# Tuning a minibinder against a Eubacteriales PABS domain-containing protein

The target is a PABS domain-containing protein from Eubacteriales: MAARKLVTRVERPGAELQLWENRIEGRKEWEMVINGVFIMASYNHLSSELLVKNAVQRIDKREGLDILIGGLGMGYTVKEACRYPEVVRIEVVELDPVVVRWNRLYFQDENADCLDDARVRVVNGDFHDYVMVTPHVYDIITMDIDNGPMMLVQEGNRRVYDSEFFRKVRDILAPGGVFAVWSCNHDPGLAERLEEVFSVCEMDEVIEEHNRRQVPYYLYFAYDLKPQMYGDGRR

The starting design is a 73-residue minibinder: MKLLVKVELAQVKDGKPVLLGSASKVVESDDLDAYYAFLREFYKKHAELFEKYPQIELVIDTKEYSEDDELDE

Backbone model:
Amino acid sequence: MAARKLVTRVERPGAELQLWENRIEGRKEWEMVINGVFIMASYNHLSSELLVKNAVQRIDKREGLDILIGGLGMGYTVKEACRYPEVVRIEVVELDPVVVRWNRLYFQDENADCLDDARVRVVNGDFHDYVMVTPHVYDIITMDIDNGPMMLVQEGNRRVYDSEFFRKVRDILAPGGVFAVWSCNHDPGLAERLEEVFSVCEMDEVIEEHNRRQVPYYLYFAYDLKPQMYGDGRR
Amino acid sequence: MKLLVKVELAQVKDGKPVLLGSASKVVESDDLDAYYAFLREFYKKHAELFEKYPQIELVIDTKEYSEDDELDE
Repeated sequence: MAARKLVTRVERPGAELQLWENRIEGRKEWEMVINGVFIMASYNHLSSELLVKNAVQRIDKREGLDILIGGLGMGYTVKEACRYPEVVRIEVVELDPVVVRWNRLYFQDENADCLDDARVRVVNGDFHDYVMVTPHVYDIITMDIDNGPMMLVQEGNRRVYDSEFFRKVRDILAPGGVFAVWSCNHDPGLAERLEEVFSVCEMDEVIEEHNRRQVPYYLYFAYDLKPQMYGDGRR
Repeated sequence: MKLLVKVELAQVKDGKPVLLGSASKVVESDDLDAYYAFLREFYKKHAELFEKYPQIELVIDTKEYSEDDELDE
């Protein structure tokens, strides 16, 4: 048995946000629509969790981790970051104050009240601008603020997918740190631009399954190799 | 075009913000240097709060400037 309900709608100059609740066989699901575009659903959360999980797996450092998260969504990425005791500081940047409010009012089952965790700091503002001004360095920086450079929801977000921005991200990564980028498309051009800046770019394909449909998402992990003595004693 | 930039720093207690500091400045919309300098100055002024307090929210808001707007420091 399925039912779909508009729970809330916020309209302001240049933006309309809708929150829909679906109930399927007694299970609650959320769908968020911005400017008529489907943005996210609570049943598509694995790739948001793996954005942090797979970045943590690429870090050798095992304590005192600082994480910068671009994009709050329904809080799954922040929630995953909170699961690691080695993480001591989490900053999350969300452009839309409505999304922050909805995380506090509606998404408690999904995000486990992660915004109340003492390690979490919320920046309600533009991710690009915060990266340009933050005085901190981070062990992990995740970016999940648009559908990717091929399917932008916000045209202003094009500037977070160019090599110049990626160099700034590299400048605020701690040694051995990882930059993780979410994309709804397999995007060799994105990987290429990341490789212009970082010595390594790896891609994980994540298959989300809902109602017998399988949808792939793509996680790009960019980092530099640590300085080491090479095996024959080179300097 | 002139933009009014407002920055607020708050601590969230029981789901409600408690204002710790605020400032505003009018900048030209294409003057990114002034915009970033303003944000960096605000961070510098409130660094201990942002670094040491739990559950901090930083709100950065911009809108078109009107002569009736009230400015913070």

The site centres on the target strand from Val120 to Asn124, which pairs with the binder's strand 3. Beside it, binder helix 1 lies against a target helix bearing Asp129, Met132 and Val133. All structures and binding effects here are computed, not measured. Each design is compared with the baseline, meaning the best design so far.

## 1. Phe50→Lys and Tyr53→Ala

Carrying Phe50→Lys and Tyr53→Ala, the binder is predicted to be far weaker than the baseline. Phe50, in helix 1, rests against target Glu91 and His136, and both it and loop residue Tyr53 make backbone hydrogen bonds to target Arg121. The variant cannot be placed reliably on the target. Losing aromatic bulk or adding charge near Arg121 could be responsible, but the mutations cannot be separated.

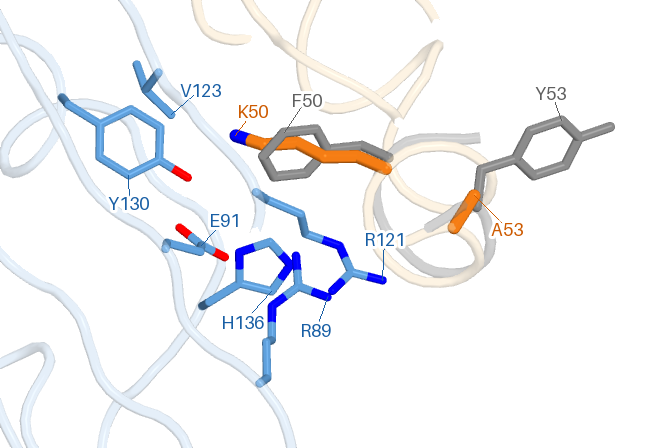
Phe50→Lys and Tyr53→Ala overlaid on the earlier pose near target Glu91, Arg121 and His136, with old side chains gray, new ones orange and target residues blue. The close-ups each come from a single predicted structure, whose polar contacts are dashed; the text goes by what most predictions agree on, which may be fewer bonds.

## 2. Tyr35→Thr

The Tyr35→Thr variant is modelled to bind about as tightly as the baseline, which stays. Tyr35, in helix 1, touches and hydrogen-bonds to target Asp129, whereas threonine makes no lasting contact. Binder Phe50 also leaves target Glu91, so these interactions appear dispensable.

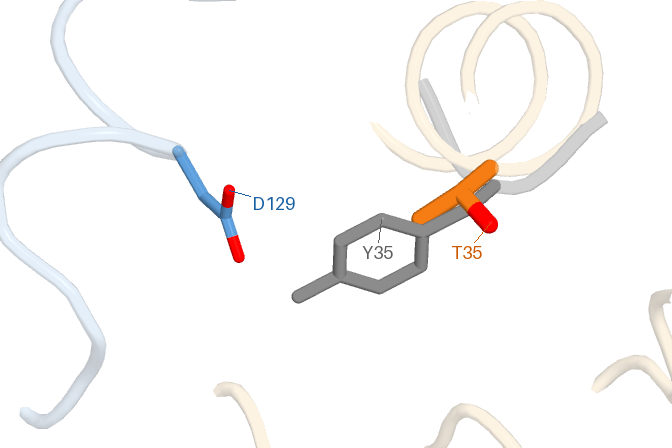
Tyr35→Thr beside target Asp129.

## 3. Leu32→Arg

Consider Leu32→Arg, which leaves predicted binding about the same and is not kept. This helix 1 leucine has no persistent target contact. Arginine brings a like charge near target Arg159, apparently at little cost.

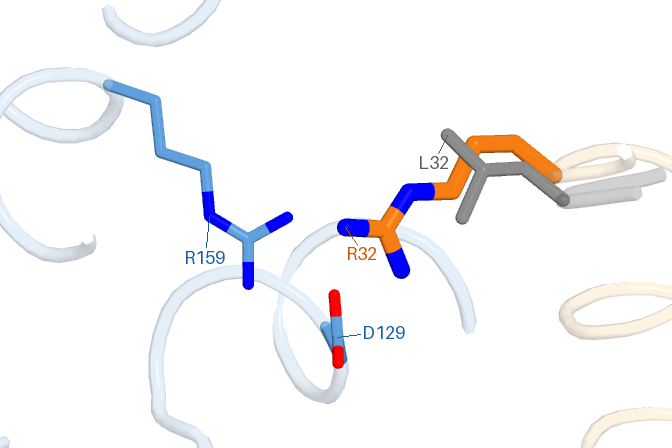
Leu32→Arg with target Asp129 and Arg159.

## 4. Arg40→Tyr

For Arg40→Tyr, the prediction is an affinity loss. From helix 1, Arg40 hydrogen-bonds to the backbone of target Met132 and leans on Val133. Tyrosine only grazes target Val133 and Pro135, suggesting that a rigid ring cannot replace a long, flexible hydrogen-bond donor.

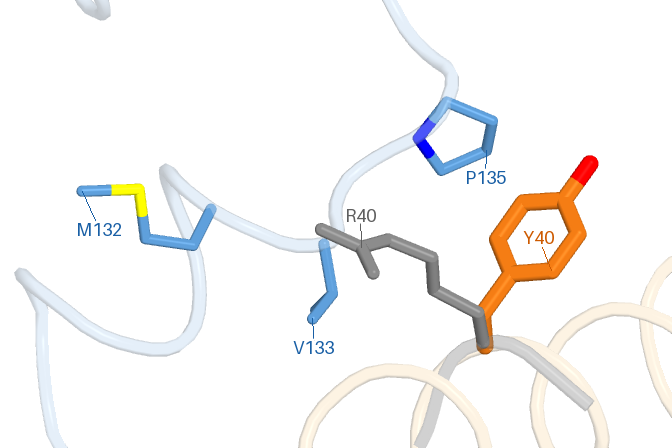
Arg40→Tyr with target Met132, Val133 and Pro135.

## 5. Phe50→Trp

Phe50→Trp seems to help binding in the model, and becomes the baseline. The backbone hydrogen bond to target Arg121 remains, while packing shifts from target Glu91 and His136 toward Arg121 and Val123. The larger ring plausibly covers the face of the target strand better.

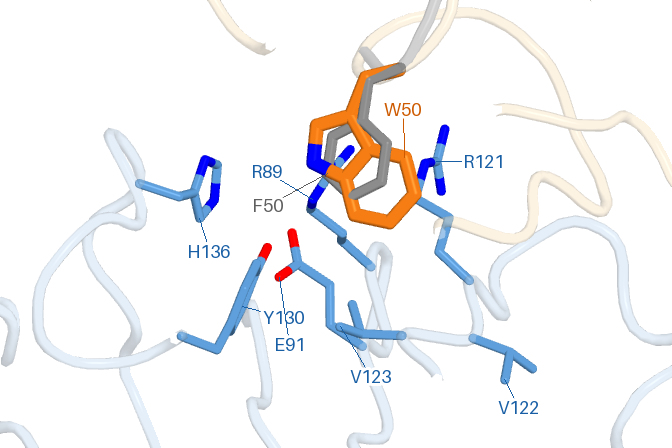
Phe50→Trp among target Glu91, Arg121, Val123 and His136.

## 6. Arg40→Leu

There is reason to expect that Arg40→Leu makes binding weaker, so arginine stays. Leucine loses the hydrogen bond to target Met132 and hardly reaches Val133. As with tyrosine, hydrophobic bulk seems a poor substitute for arginine's reach and polar tip.

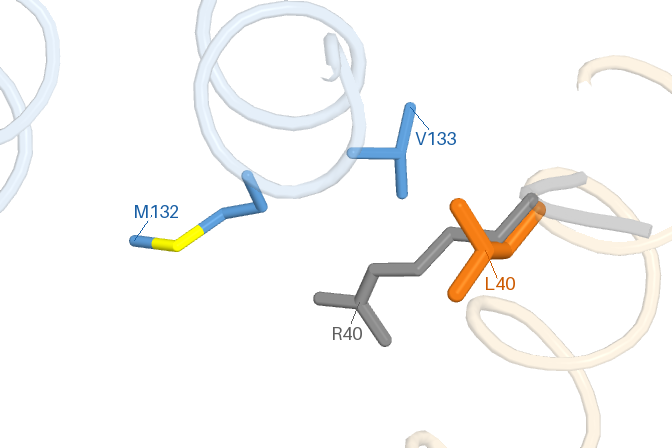
Arg40→Leu beside target Met132 and Val133.

## 7. Ile56→Gln and Ile60→Gln

With Ile56→Gln and Ile60→Gln, the binder is predicted to be far weaker than the baseline. Both strand 3 positions keep their backbone pairing, with target Val122 and Asn124 respectively, so the contacts do not explain the drop. Polar glutamines may support the strand or its hydrophobic packing less well.

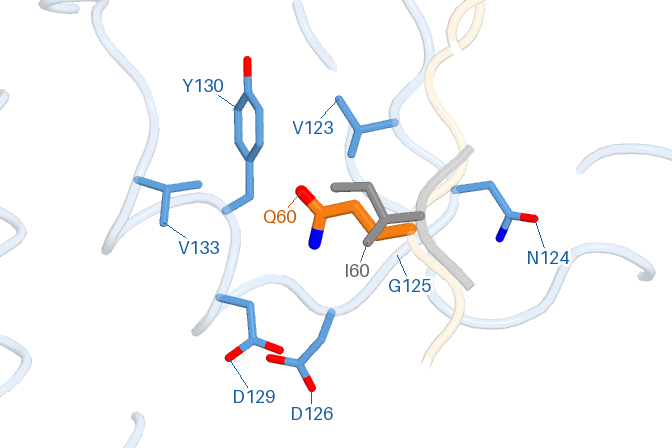
Ile60→Gln near target Val123, Asn124 and Tyr130.

## 8. Tyr43→Ile and Gln55→Asn

The variant with Tyr43→Ile and Gln55→Asn is computed to bind more tightly, and both mutations carry forward. In helix 1, position 43 trades target Tyr130 for Pro135 while keeping Val133. In the loop, Gln55 hydrogen-bonds to the backbone of target Asp116, but asparagine engages the backbones of Leu115, Asp116 and Asp117.

The shorter amide may fit this stretch better, though neither mutation is tested alone. Elsewhere, binder Trp50 gains a hydrogen bond to target Glu91, and binder Tyr53 loses its bond to Arg121.

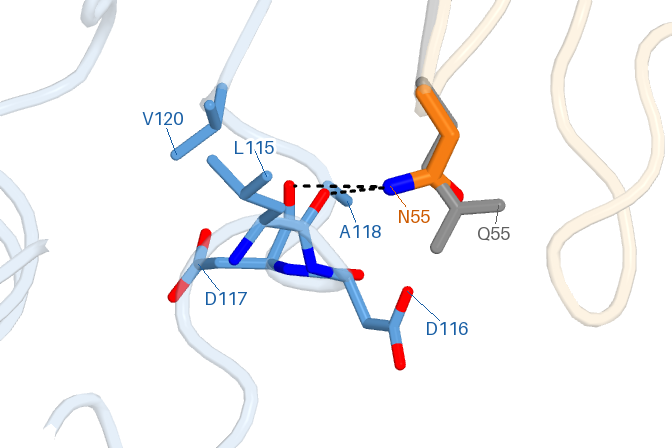
Gln55→Asn with target Leu115, Asp116 and Asp117.

## 9. Ile43→Leu and Asn55→Glu

Consider Ile43→Leu with Asn55→Glu, a pair that leaves modelled binding about level and is not kept. Leucine retains target Val133 but loses Pro135. Glutamate, unable to donate asparagine's side-chain hydrogen bonds, merely brushes target Asp116 and Val120. Binder Glu51 also loses its salt bridge to target Arg89. Binder Trp50 may compensate by exchanging target Glu91 for bonds to Arg89 and Tyr130.

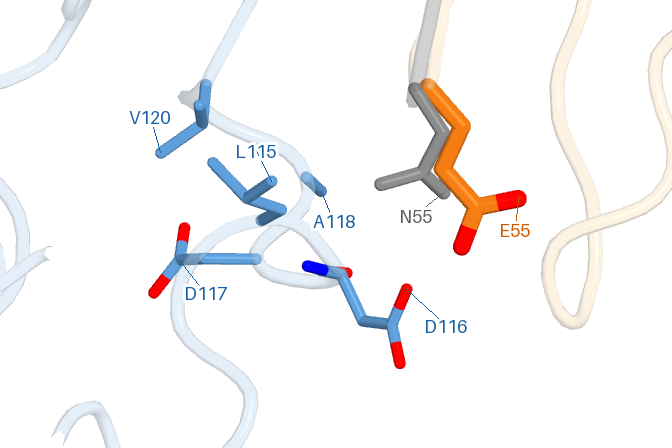
Asn55→Glu near target Asp116 and Val120.

## 10. Arg40→Asn and Pro54→Phe

For Arg40→Asn with Pro54→Phe, the prediction is a large affinity loss. Asn40 hydrogen-bonds to the backbone of target Val133 but gives up arginine's packing and its bond to Met132. Loop position 54 still touches target Ala118, while binder Asn55 loses its bonds to target Leu115 and Asp116. Removing proline may loosen the loop, compounding the loss of arginine.

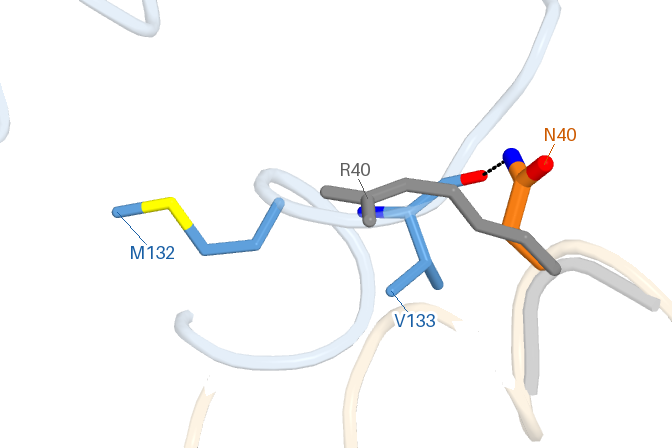
Arg40→Asn beside target Met132 and Val133.

## 11. Glu51→Asp and Ile56→Met

Together, Glu51→Asp and Ile56→Met seem to help computed binding, giving a new baseline. In helix 1, Asp51 keeps the salt bridge to target Arg89 and the backbone bond to Arg121, drops the bond to His136 and adds a backbone bond to Arg89. Met56 still pairs with target Val122 but no longer rests on Arg121.

Binder Trp50 trades target Glu91 for hydrogen bonds to Arg89 and Tyr130, binder Tyr53 regains Arg121, and binder Ile43 leaves Val133. The end of the helix may be seated better, though neither mutation can take sole credit.

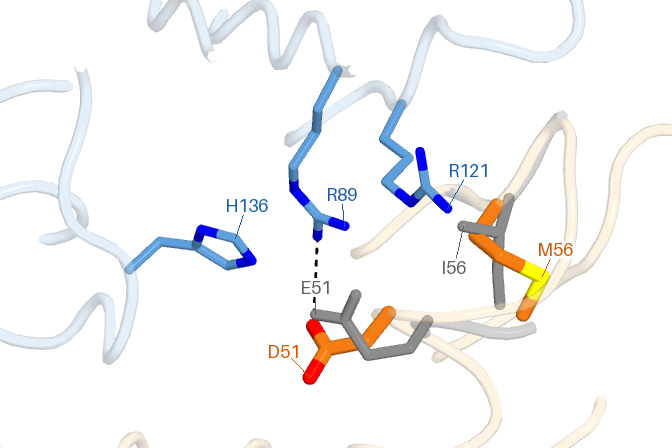
Glu51→Asp and Ile56→Met with target Arg89, Arg121 and His136.

## 12. Tyr53→Gln

Tyr53→Gln is expected to make binding neither stronger nor weaker, so the baseline stands. This loop residue bonds to target Arg121 through its backbone, which glutamine also does, so the ring appears unnecessary.

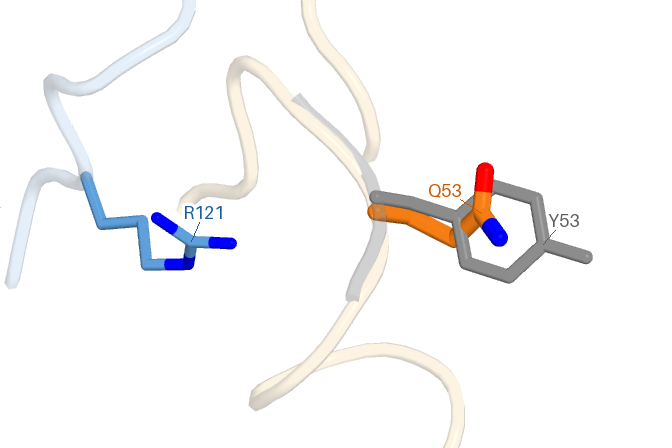
Tyr53→Gln beside target Arg121.

## 13. Leu71→Val

Carrying Leu71→Val, the binder is predicted to behave much like the baseline, which stays. Neither residue makes a lasting target contact from this loop, which probably explains the indifference.

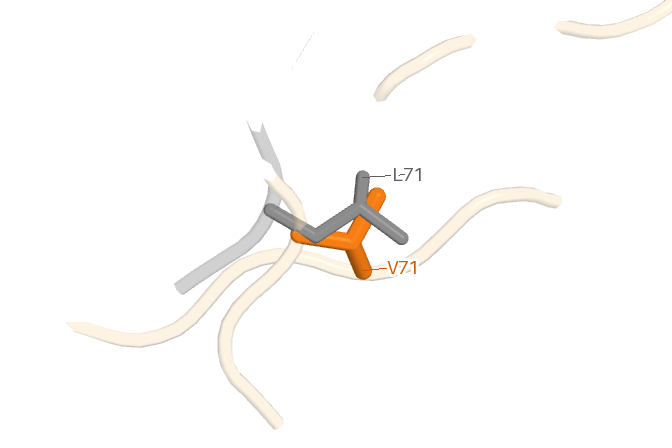
Leu71→Val, with no target residue near enough to draw.

## 14. Glu57→Ala and Leu58→Ile

The variant with Glu57→Ala and Leu58→Ile is modelled to bind about as tightly as the baseline and is not kept. On strand 3, alanine loses the salt bridge to target Arg104 and most contact with Val122. Ile58 loses packing against target Val123 and Tyr130 but keeps its backbone pairing with Val122 and Asn124, which may matter more. Binder Trp50 returns to target Glu91, losing its bond to Tyr130, and both it and Asp51 lose their backbone bonds to target Arg89.

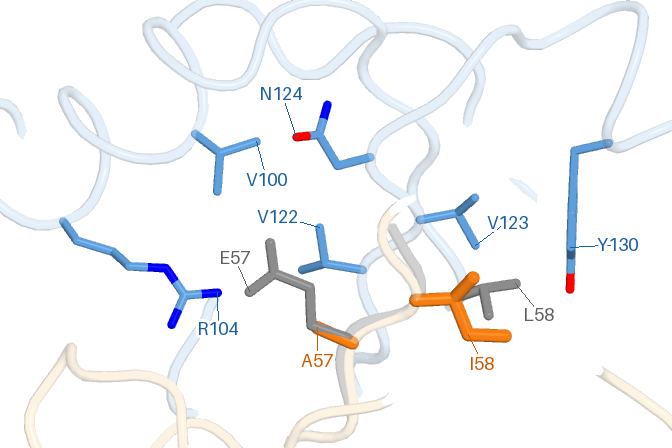
Glu57→Ala and Leu58→Ile with target Arg104, Val122, Val123 and Tyr130.

## 15. Lys52→Val and Val59→Ile

Consider Lys52→Val with Val59→Ile, which leaves predicted binding about the same and the baseline in place. Position 52, in helix 1, only skims target Arg121 either way. On strand 3, isoleucine sits against target Asn124 just as valine does.

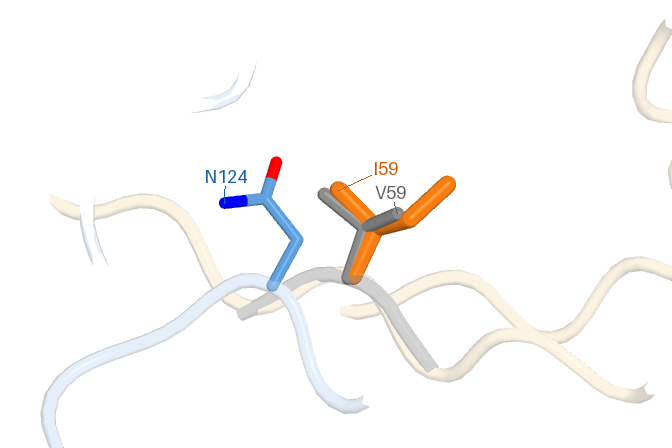
Val59→Ile beside target Asn124.

## 16. Val59→Arg and Ile60→Val

For Val59→Arg with Ile60→Val, the prediction is little change in affinity, and neither is kept. Arg59 retains target Asn124 and also reaches Pro97. Val60 preserves the backbone pairing with Asn124 and, like isoleucine, is hydrophobic and suits a strand. Binder Trp50 and Asp51 change contacts as in design 14, and binder Ile43 regains target Val133, so gains and losses may cancel.

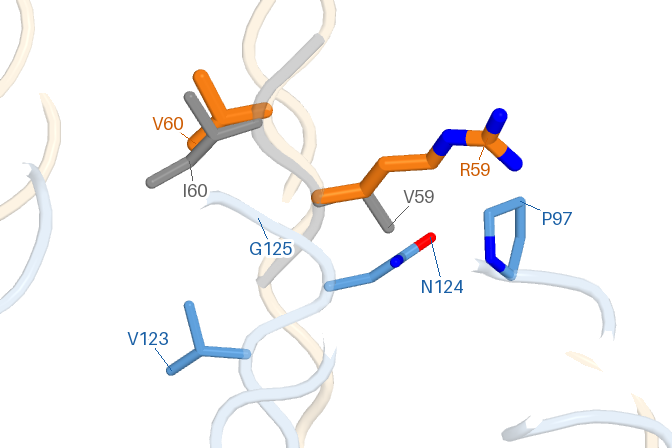
Val59→Arg and Ile60→Val with target Pro97, Val123 and Asn124.

## The resulting binder and what the target favors

The best overall is design 11: MKLLVKVELAQVKDGKPVLLGSASKVVESDDLDAYYAFLREFIKKHAELWDKYPNMELVIDTKEYSEDDELDE

It carries Tyr43→Ile, Phe50→Trp, Glu51→Asp, Gln55→Asn and Ile56→Met. It is predicted to bind far better than the start, with a confidently modelled interface.

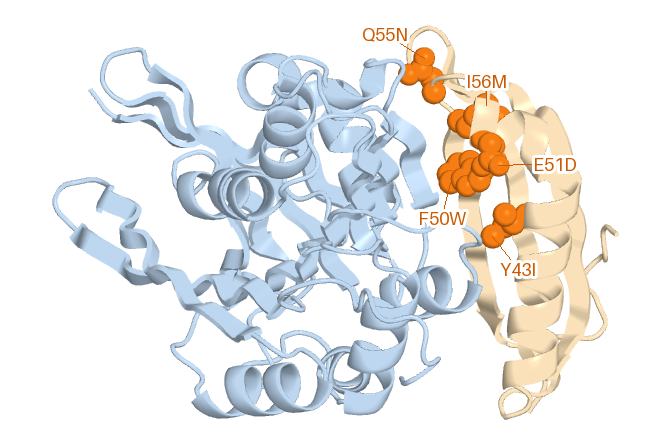
The final complex, with the target pale blue, the binder pale orange and side chains that differ from the start as orange spheres.

The predictions favor a binder strand whose positions 56, 58 and 60 pair with the backbone of target Val122 and Asn124, with hydrophobic side chains at 56 and 60. On helix 1, they favor Arg40 reaching the backbone of target Met132, and the large ring of Trp50 covering target Arg121 and Val123.

With support only from paired mutations, they also favor binder Ile43, Met56, a short acid at 51 facing target Arg89, and a short amide at 55 facing the target backbone around Asp116. Binder positions 32, 35, 52, 53, 57, 59 and 71 each tolerate some substitution.

The predictions argue against replacing binder Arg40, whether alone or along with Pro54, against combining Lys50 with Ala53, and against putting glutamine at both 56 and 60.